Interviewer: The target is an acyl-CoA thioesterase from Lachnospiraceae: MAEDRFGGKYKTVQDSYTECTHCVLSSDINGTGRLFGGRMMEMMDQAAGICAMRHCGGPVTTAAVDNLQFKRGASINDIVVAVGHITYVGNKSMEIRVDVYVEDLKSGMRYVMNRAYFTEVATDSQGNPISVPYGLKLETEAQKAEWEGALQRKEMAKQRRKAGY

The starting binder is this nanobody: QVQLQESGGGLVQAGGSLRLSCAVSGSIFSLNIMGWYRQAPGKQREFVASITSDGIIFYRDSVKGRFTISRDNAKNTVYLQMNSLKPEDTAVYYCNALNIDLEEDDDPYVYWGQGTQVTVSS

Modelled complex:
């Protein structure tokens, strides 16, 4: 009855889907000739931020980054693709999964470099949290599973806070 | 009541350095993110830097390489080391602290300090 706090305003996961493609430049590499982690974090944050802004229609701030994993490196002139999609919408926050791939130009195959889950908080222009104005329409079983995964990550974070992490 | 207290502001010549501190007092649980915003007269408040409780750091592009944010979780204090200061850095600097409840009600709270003036003379 009064249970839809979004007033019927919903967006799909695809509505905010974001790909950011980068060519690794000499300024992006460390002393070992590989893309350094700070630059990769910038790429991931950009994809997460754009995705969250597309969903909520306004500014966001990154409040947490969970499950950050570095699985493989990239070298100069590699093509790196950061892909963001929304997994969960709370009251004032959104979770965005970001996958980073290196792209093999011959085969067109993408190999996972990194994955992380970003918590983005919707804000006004002053930096104060505001309610997310759109709900998330889950259209596939995979999307429903991603929502459940987000709930589990929230529960794990709650347990870490109780334990002092 | 949660309170944030900034310190370390003042007048400094261009090229100089200042270190801002912001201590959190009162009854709080773990904070997810602490950070700094600034506001020059007649301008909107703008993001400067933030650091999560796990040590993930974000900077505004214009301060990157000059400013360093850090936090001491045991003291619930965040620091902003500001080097190579420019007149454009002149502003009131505000500390903030954001607590995100990741449970179903998801109602993050933000706390703001009173601000500390930073003035950079040419």
């Amino acid at each position: 009855m009064a249970e839809d706090r979004f007033g019927g305003k919903y967006k799909t996961v695809q509505d905010s889907y974001t790909e950011c493609t980068h060519c690794v430049l000499s300024s992006d590499i460390n002393g070992t000739g590989r893309l350094f982690g700070g630059r990769m974090m910038e790429m991931m944050d950009q994809a997460a931020g754009i995705c969250a802004m597309r969903h909520c229609g306004g500014p966001v701030t990154t409040a947490a980054v969970d499950n950050l994993q570095f699985k493989r490196g990239a070298s100069i002139n590699d093509i790196v693709v950061a892909v963001g999609h929304i997994t969960y919408v709370g009251n004032k926050s959104m979770e965005i999964r970001v996958d980073v791939y290196v792209e093999d130009l011959k085969s067109g195959m993408r190999y996972v470099m990194n994955r992380a889950y970003f918590t983005e908080v919707a804000t006004d222009s002053q930096g104060n949290p505001i309610s997310v104005p759109y709900g998330l329409k889950l259209e596939t079983e995979a999307q429903k599973a991603e929502w459940e995964g987000a709930l589990q990550r929230k529960e794990m974070a709650k347990q870490r806070r109780k334990a002092g992490y | 009541q949660v309170q944030l207290q900034e310190s370390g502001g003042g007048l400094v010549q261009a090229g100089g350095s200042l270190r801002l501190s912001c201590a959190v007092s009162g009854s709080i649980f773990s904070l997810n993110i602490m950070g700094w915003y600034r506001q020059a007269p007649g301008k909107q408040r703008e993001f400067v830097a933030s650091i999560t409780s796990d040590g993930i750091i974000f900077y505004r592009d214009s301060v990157k390489g000059r400013f360093t944010i850090s936090r001491d979780n045991a003291k619930n204090t965040v620091y902003l080391q500001m080097n190579s200061l420019k007149p454009e850095d002149t502003a009131v600097y505000y500390c903030n602290a954001l607590n995100i409840d990741l449970e179903e009600d998801d109602d993050p709270y933000v706390y703001w300090g009173q601000g500390t003036q930073v003035t950079v003379s040419s």

Designer: All structures and outcomes here are computed predictions, untested by experiment.

Interviewer: Numbering each chain sequentially, the first step is D106V in the binder's CDR3. Which is predicted to bind more strongly, the variant or the starting design?

Designer: The starting design, which remains the current lead. D106 rests against target G90 and N91 and hydrogen-bonds to S93 and the backbone of N91, K92 and S93. Valine's side chain cannot form such bonds, which may explain why the variant has no reliable modelled placement.

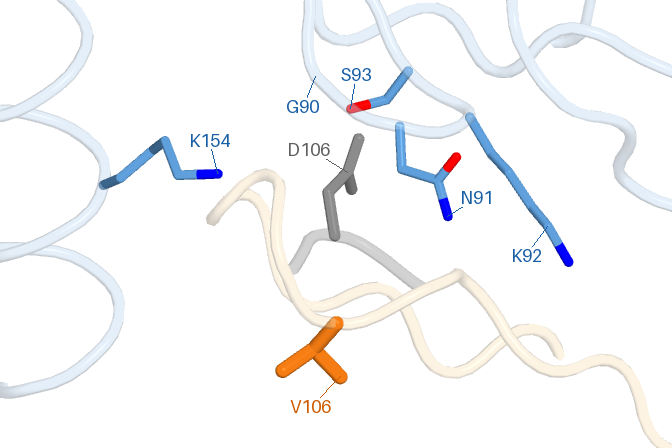
D106V is overlaid on the earlier design's pose near target N91, K92 and S93, with the old side chain gray, the new one orange and target residues blue. Dashes in these pictures mark polar contacts in a single prediction; some don't hold up in repeat predictions, and the text doesn't count them.

Interviewer: Is D101Y, also in CDR3, predicted to bind worse than the current lead?

Designer: Yes, far worse. D101 has no stable target contact, and the variant's position is uncertain, so contacts don't explain the loss. The aspartate might help shape the loop.

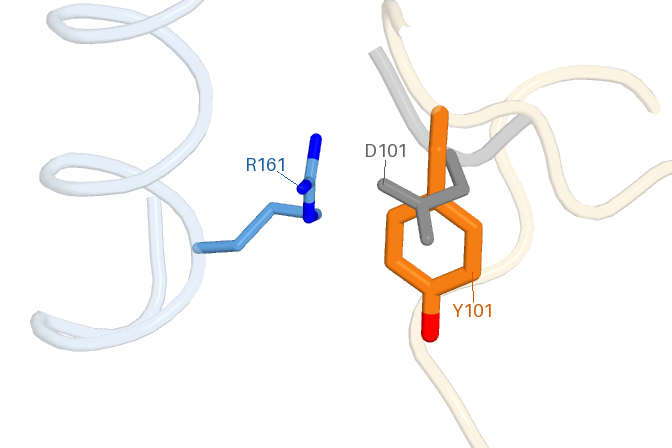
D101Y is overlaid on the earlier design's pose near target R161.

Interviewer: Is I56Y in CDR2 worth making?

Designer: Not for binding; no real change is expected. Isoleucine lies against target M41 and V65, and tyrosine keeps both while reaching L68. This hydrophobic patch seems to accept a larger residue without rewarding it, so I56 stays.

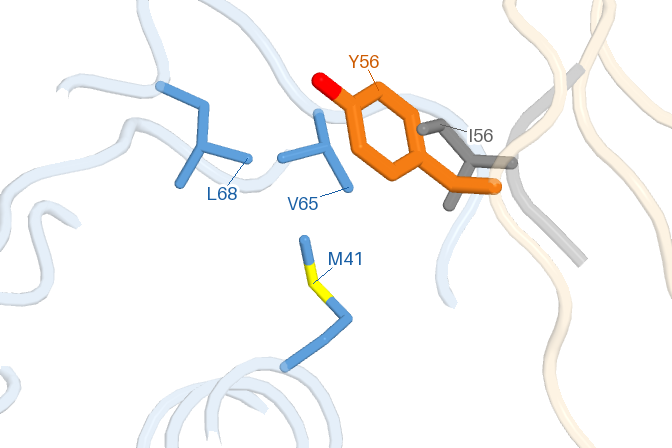
I56Y is shown with target M41, V65 and L68.

Interviewer: How does I100T in CDR3 rank against the current lead?

Designer: They look equivalent in predicted binding. I100 sits against target A63 and V121, whereas the smaller, more polar threonine only grazes those residues and R161. Close packing here appears dispensable, but nothing is gained and I100 is kept.

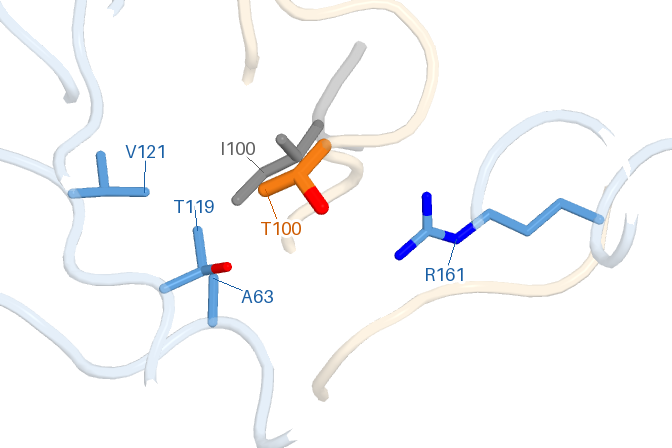
I100T is shown with target A63, T119, V121 and R161.

Interviewer: Does F58W in CDR2 weaken predicted binding?

Designer: No, it is equivalent. Both rings lie against target D45 and T62, and tryptophan adds a hydrogen bond to D45. Binder D106 also gains a backbone-to-backbone bond with target K92. The extra bonds bring no evident advantage, so F58 stays.

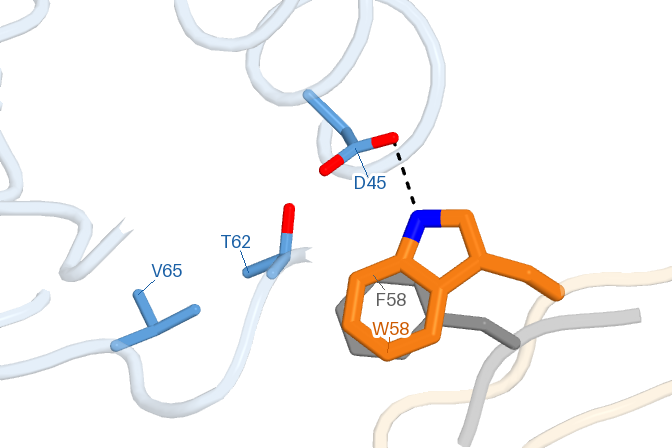
F58W is shown with target D45, T62 and V65.

Interviewer: Would D105M in CDR3 be worthwhile?

Designer: Probably not; binding is predicted to fall sharply. D105 only brushes target N91, yet with methionine the binder cannot be placed with confidence. That light contact hardly explains the loss, though this acidic stretch of loop may need a polar or charged residue here. D105 remains.

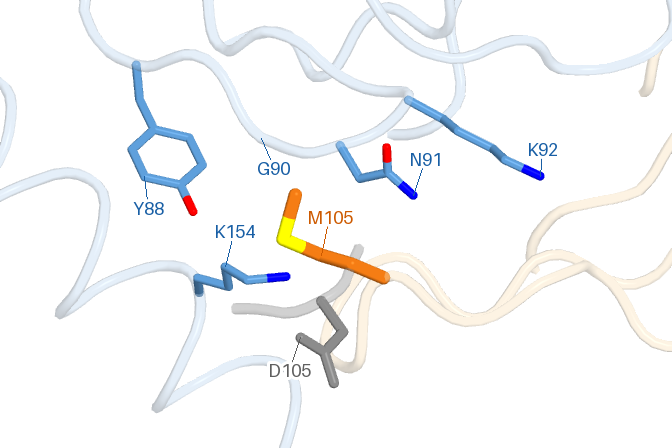
D105M is shown with target Y88, N91 and K92.

Interviewer: Rank P108V, in CDR3, against the current lead. Which has the stronger predicted binding?

Designer: The variant, by a large margin, and it becomes the current lead. Proline contacts target K92 and P129. Valine keeps both, reaches V121 and makes a backbone hydrogen bond to K92. Elsewhere, binder L98 now meets target P129, and binder D105 gains a salt bridge with target R5 and a hydrogen bond to Y88.

In exchange, binder I100 loses target A63, and binder D106 loses its bonds to the backbone of target N91 and S93. Replacing proline frees the backbone and restores its amide hydrogen, which plausibly lets the whole loop settle into a better fit.

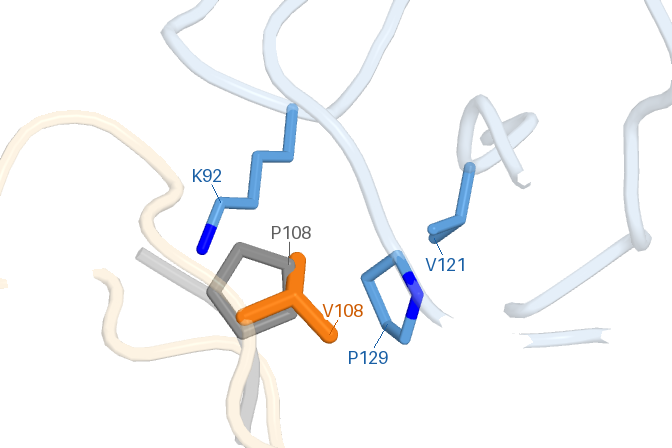
P108V is shown with target K92, V121 and P129.

Interviewer: With V108 in place, is neighbouring D107I predicted to bind worse?

Designer: Yes, much worse, so D107 stays. The aspartate hydrogen-bonds to target N91 and forms a salt bridge with K92, while isoleucine finds no lasting partner. Binder D105 also loses its bonds to target R5, Y88 and N91. A new salt bridge from binder E103 to target K162 apparently cannot make up for the disrupted polar network.

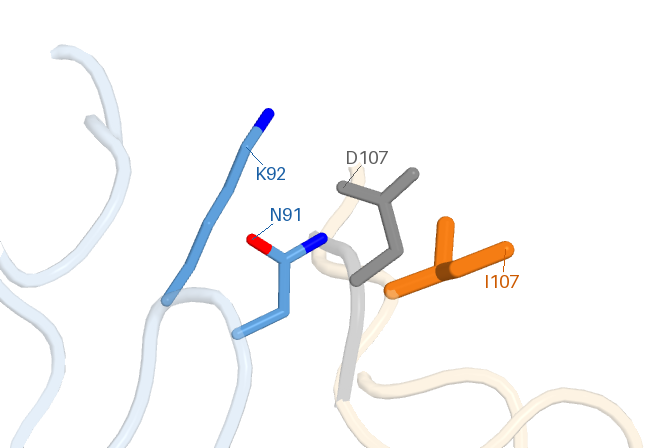
D107I is shown with target N91 and K92.

Interviewer: What about L98G in CDR3? Is it worth it?

Designer: Probably not; a large drop in binding is predicted. L98 leans on target P129, and the glycine variant has no dependable pose. Glycine removes that hydrophobic side chain and loosens the backbone, and either effect could matter. Leucine is retained.

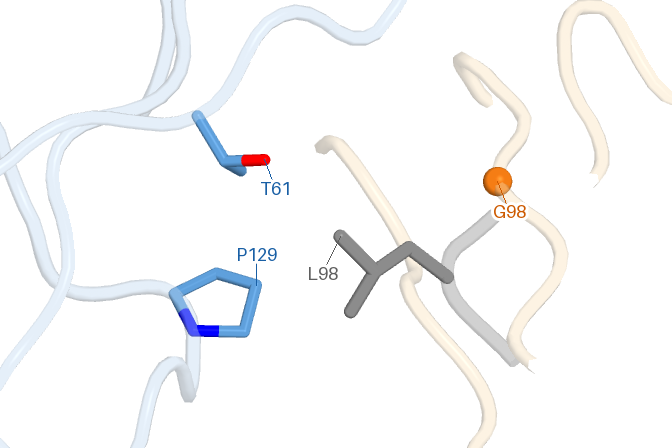
L98G is shown with target T61 and P129.

Interviewer: Which is expected to bind more strongly, D106Q or the current lead?

Designer: Neither; they come out about level, and D106 stays. Glutamine preserves the backbone bond with target K92 and the hydrogen bond to S93. It gives up packing against S93 and the salt bridge with target K154, but rests against that lysine instead. A negative charge therefore seems optional in this setting.

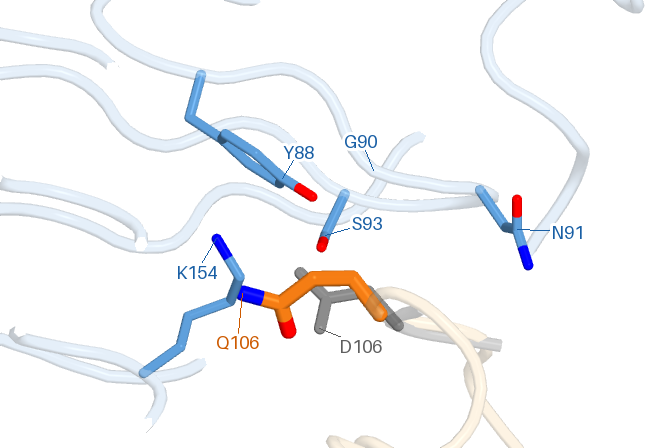
D106Q is shown with target N91, S93 and K154.

Interviewer: Is D54L in CDR2 worse in predicted binding?

Designer: No, it is about the same. D54 sits near target D66, a like charge, while leucine is neutral and lightly touches target V65. Removing the possible repulsion seems to achieve little, and the current lead stands.

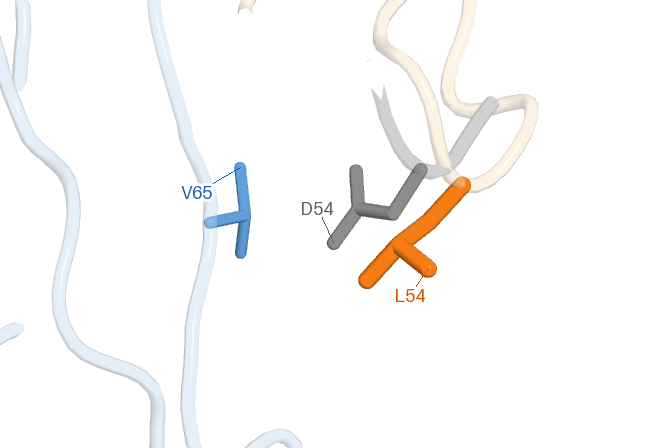
D54L is shown with target V65.

Interviewer: Is there a case for S50T in CDR2?

Designer: Not for binding, which is predicted to hold steady. Serine makes no consistent target contact, and threonine, a methyl group larger, just reaches target T61. That is probably too little to matter, so S50 stays.

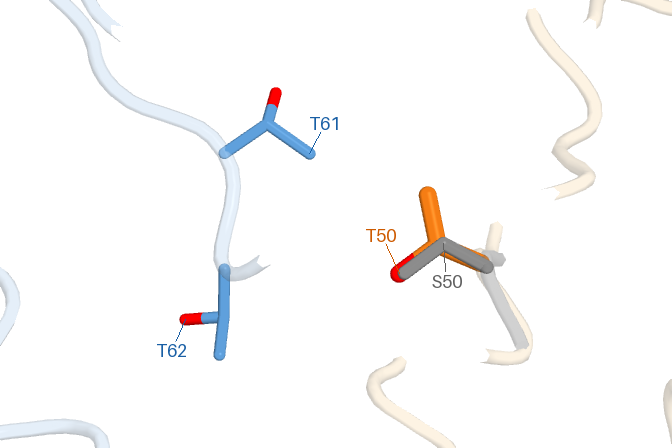
S50T is shown with target T61 and T62.

Interviewer: How does F58L compare with the current lead?

Designer: Their predicted binding is similar. Leucine only skims target D45 and T62, where phenylalanine packs, while binder framework residue R45 gains a hydrogen bond to the backbone of target Q126. F58 is kept, though the position appears tolerant of hydrophobic residues of different sizes.

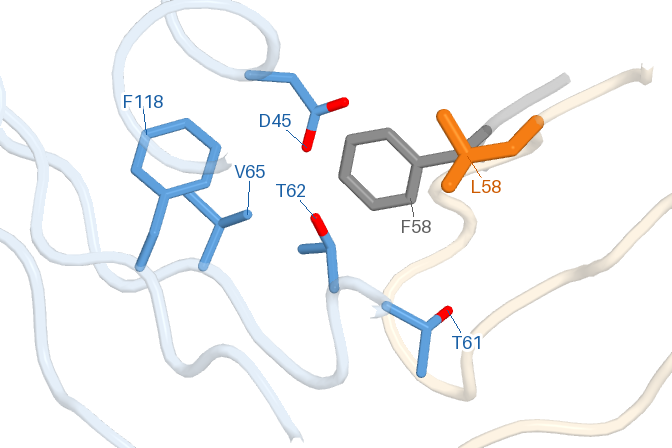
F58L is shown with target D45, T61, T62 and V65.

Interviewer: Is D54P expected to hurt binding?

Designer: No, it is equivalent. Proline removes the charge near target D66 and makes no persistent contact of its own. Like leucine, it suggests that this position contributes little, and it is not carried forward.

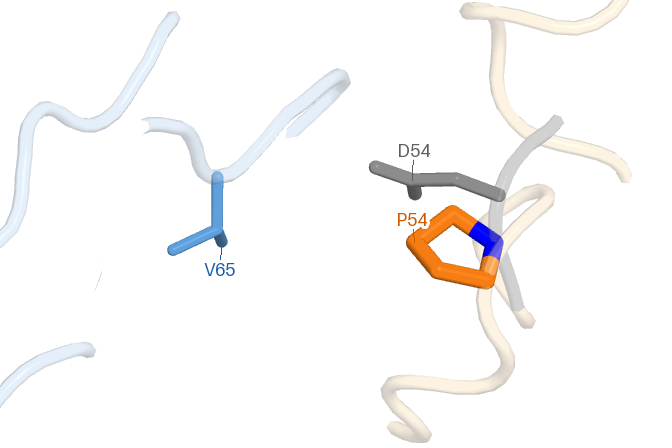
D54P is shown with target V65.

Interviewer: Would I100F pay off?

Designer: Probably not; binding is predicted to fall. In the current lead, I100 makes a backbone hydrogen bond to target R161. Phenylalanine instead presses against target A63, T119 and V121, but binder L102 loses target R161, and binder D105 loses target R5 and Y88. Since the smaller threonine is tolerated in the starting design, the ring's bulk may be displacing the loop. I100 stays.

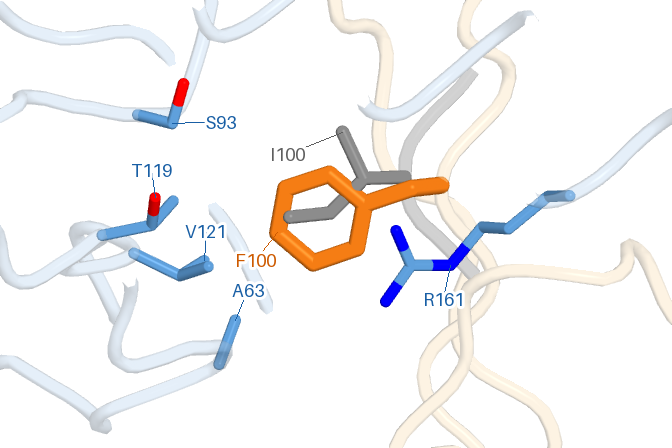
I100F is shown with target A63, T119, V121 and R161.

Interviewer: Between L102R in CDR3 and the current lead, which is predicted to bind more strongly?

Designer: The variant, so it becomes the current lead. Leucine lies along target K154, A157, K158 and R161 on a helix, whereas arginine hydrogen-bonds to T119 on a target strand. The backbone bonds from binder I100 to target R161 and from binder V108 to target K92 disappear. Arginine's long reach and polar tip may suit this spot, but the contacts alone don't account for the gain.

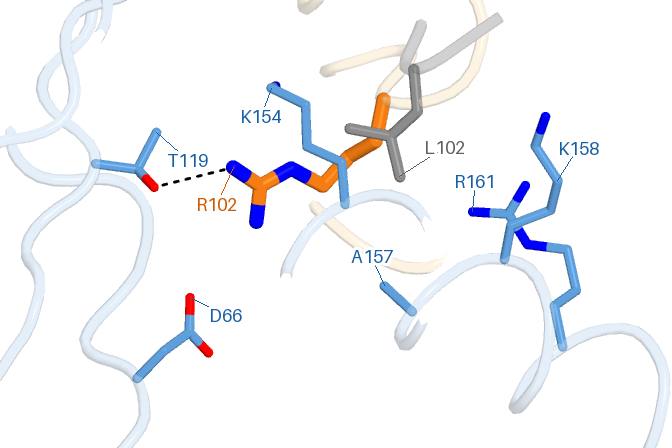
L102R is shown with target T119, K154, A157, K158 and R161.

Interviewer: With R102 in place, is D106N predicted to bind worse?

Designer: Yes, far worse, so D106 is retained. Asparagine keeps the hydrogen bond to target S93 but loses the packing there, the backbone bond with K92 and the salt bridge with K154. Elsewhere, binder Q44 bonds to target Q126, binder D105 packs against target N91, and binder V108 regains its bond to target K92, all without rescuing it.

Charge alone is an unlikely explanation, because glutamine is tolerated. Its greater length may preserve contacts that asparagine cannot, although that step lacks R102, so the comparison is imperfect.

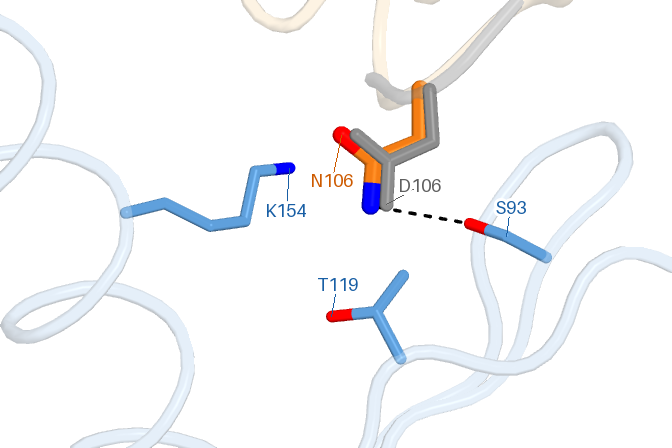
D106N is shown with target S93, T119 and K154.

Interviewer: Which design is best overall?

Designer: P108V+L102R, which has a confidently modelled interface and is predicted to bind far better than the start: QVQLQESGGGLVQAGGSLRLSCAVSGSIFSLNIMGWYRQAPGKQREFVASITSDGIIFYRDSVKGRFTISRDNAKNTVYLQMNSLKPEDTAVYYCNALNIDREEDDDVYVYWGQGTQVTVSS

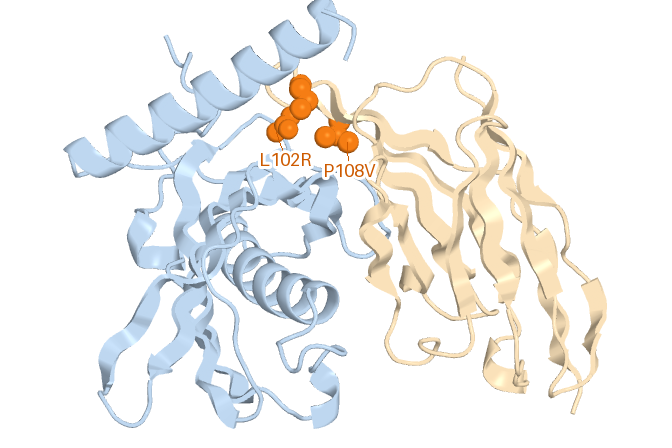
The final complex is shown with the target pale blue, the binder pale orange and the side chains of P108V+L102R as orange spheres.

Interviewer: What does this target want from a binder?

Designer: The predictions favor an acidic CDR3 fitted against the target's stretch from Y88 to S93 and the positive charges around it. Binder D105, D106 and D107 pair with target R5, K154 and K92 respectively, supported by hydrogen bonds to target Y88, N91, K92 and S93. Beside them, the predictions favor hydrophobic L98 and V108 on target P129, with valine much preferred to proline at 108, and arginine at binder position 102 reaching target T119.

Binder I56 and F58 supply packing on target V65, D45 and T62 and accept the other bulky residues tried, while substitutions at binder positions 50 and 54 make little difference. Binder I33, Y37, V110 and W112 also touch the target, but their preferences are untested.

For the binder, the predictions argue against hydrophobic replacements at 105 to 107, asparagine at 106, glycine at 98, phenylalanine at 100 and tyrosine at 101. They favor preserving the fit of the whole CDR3 loop over adding contacts at any single position.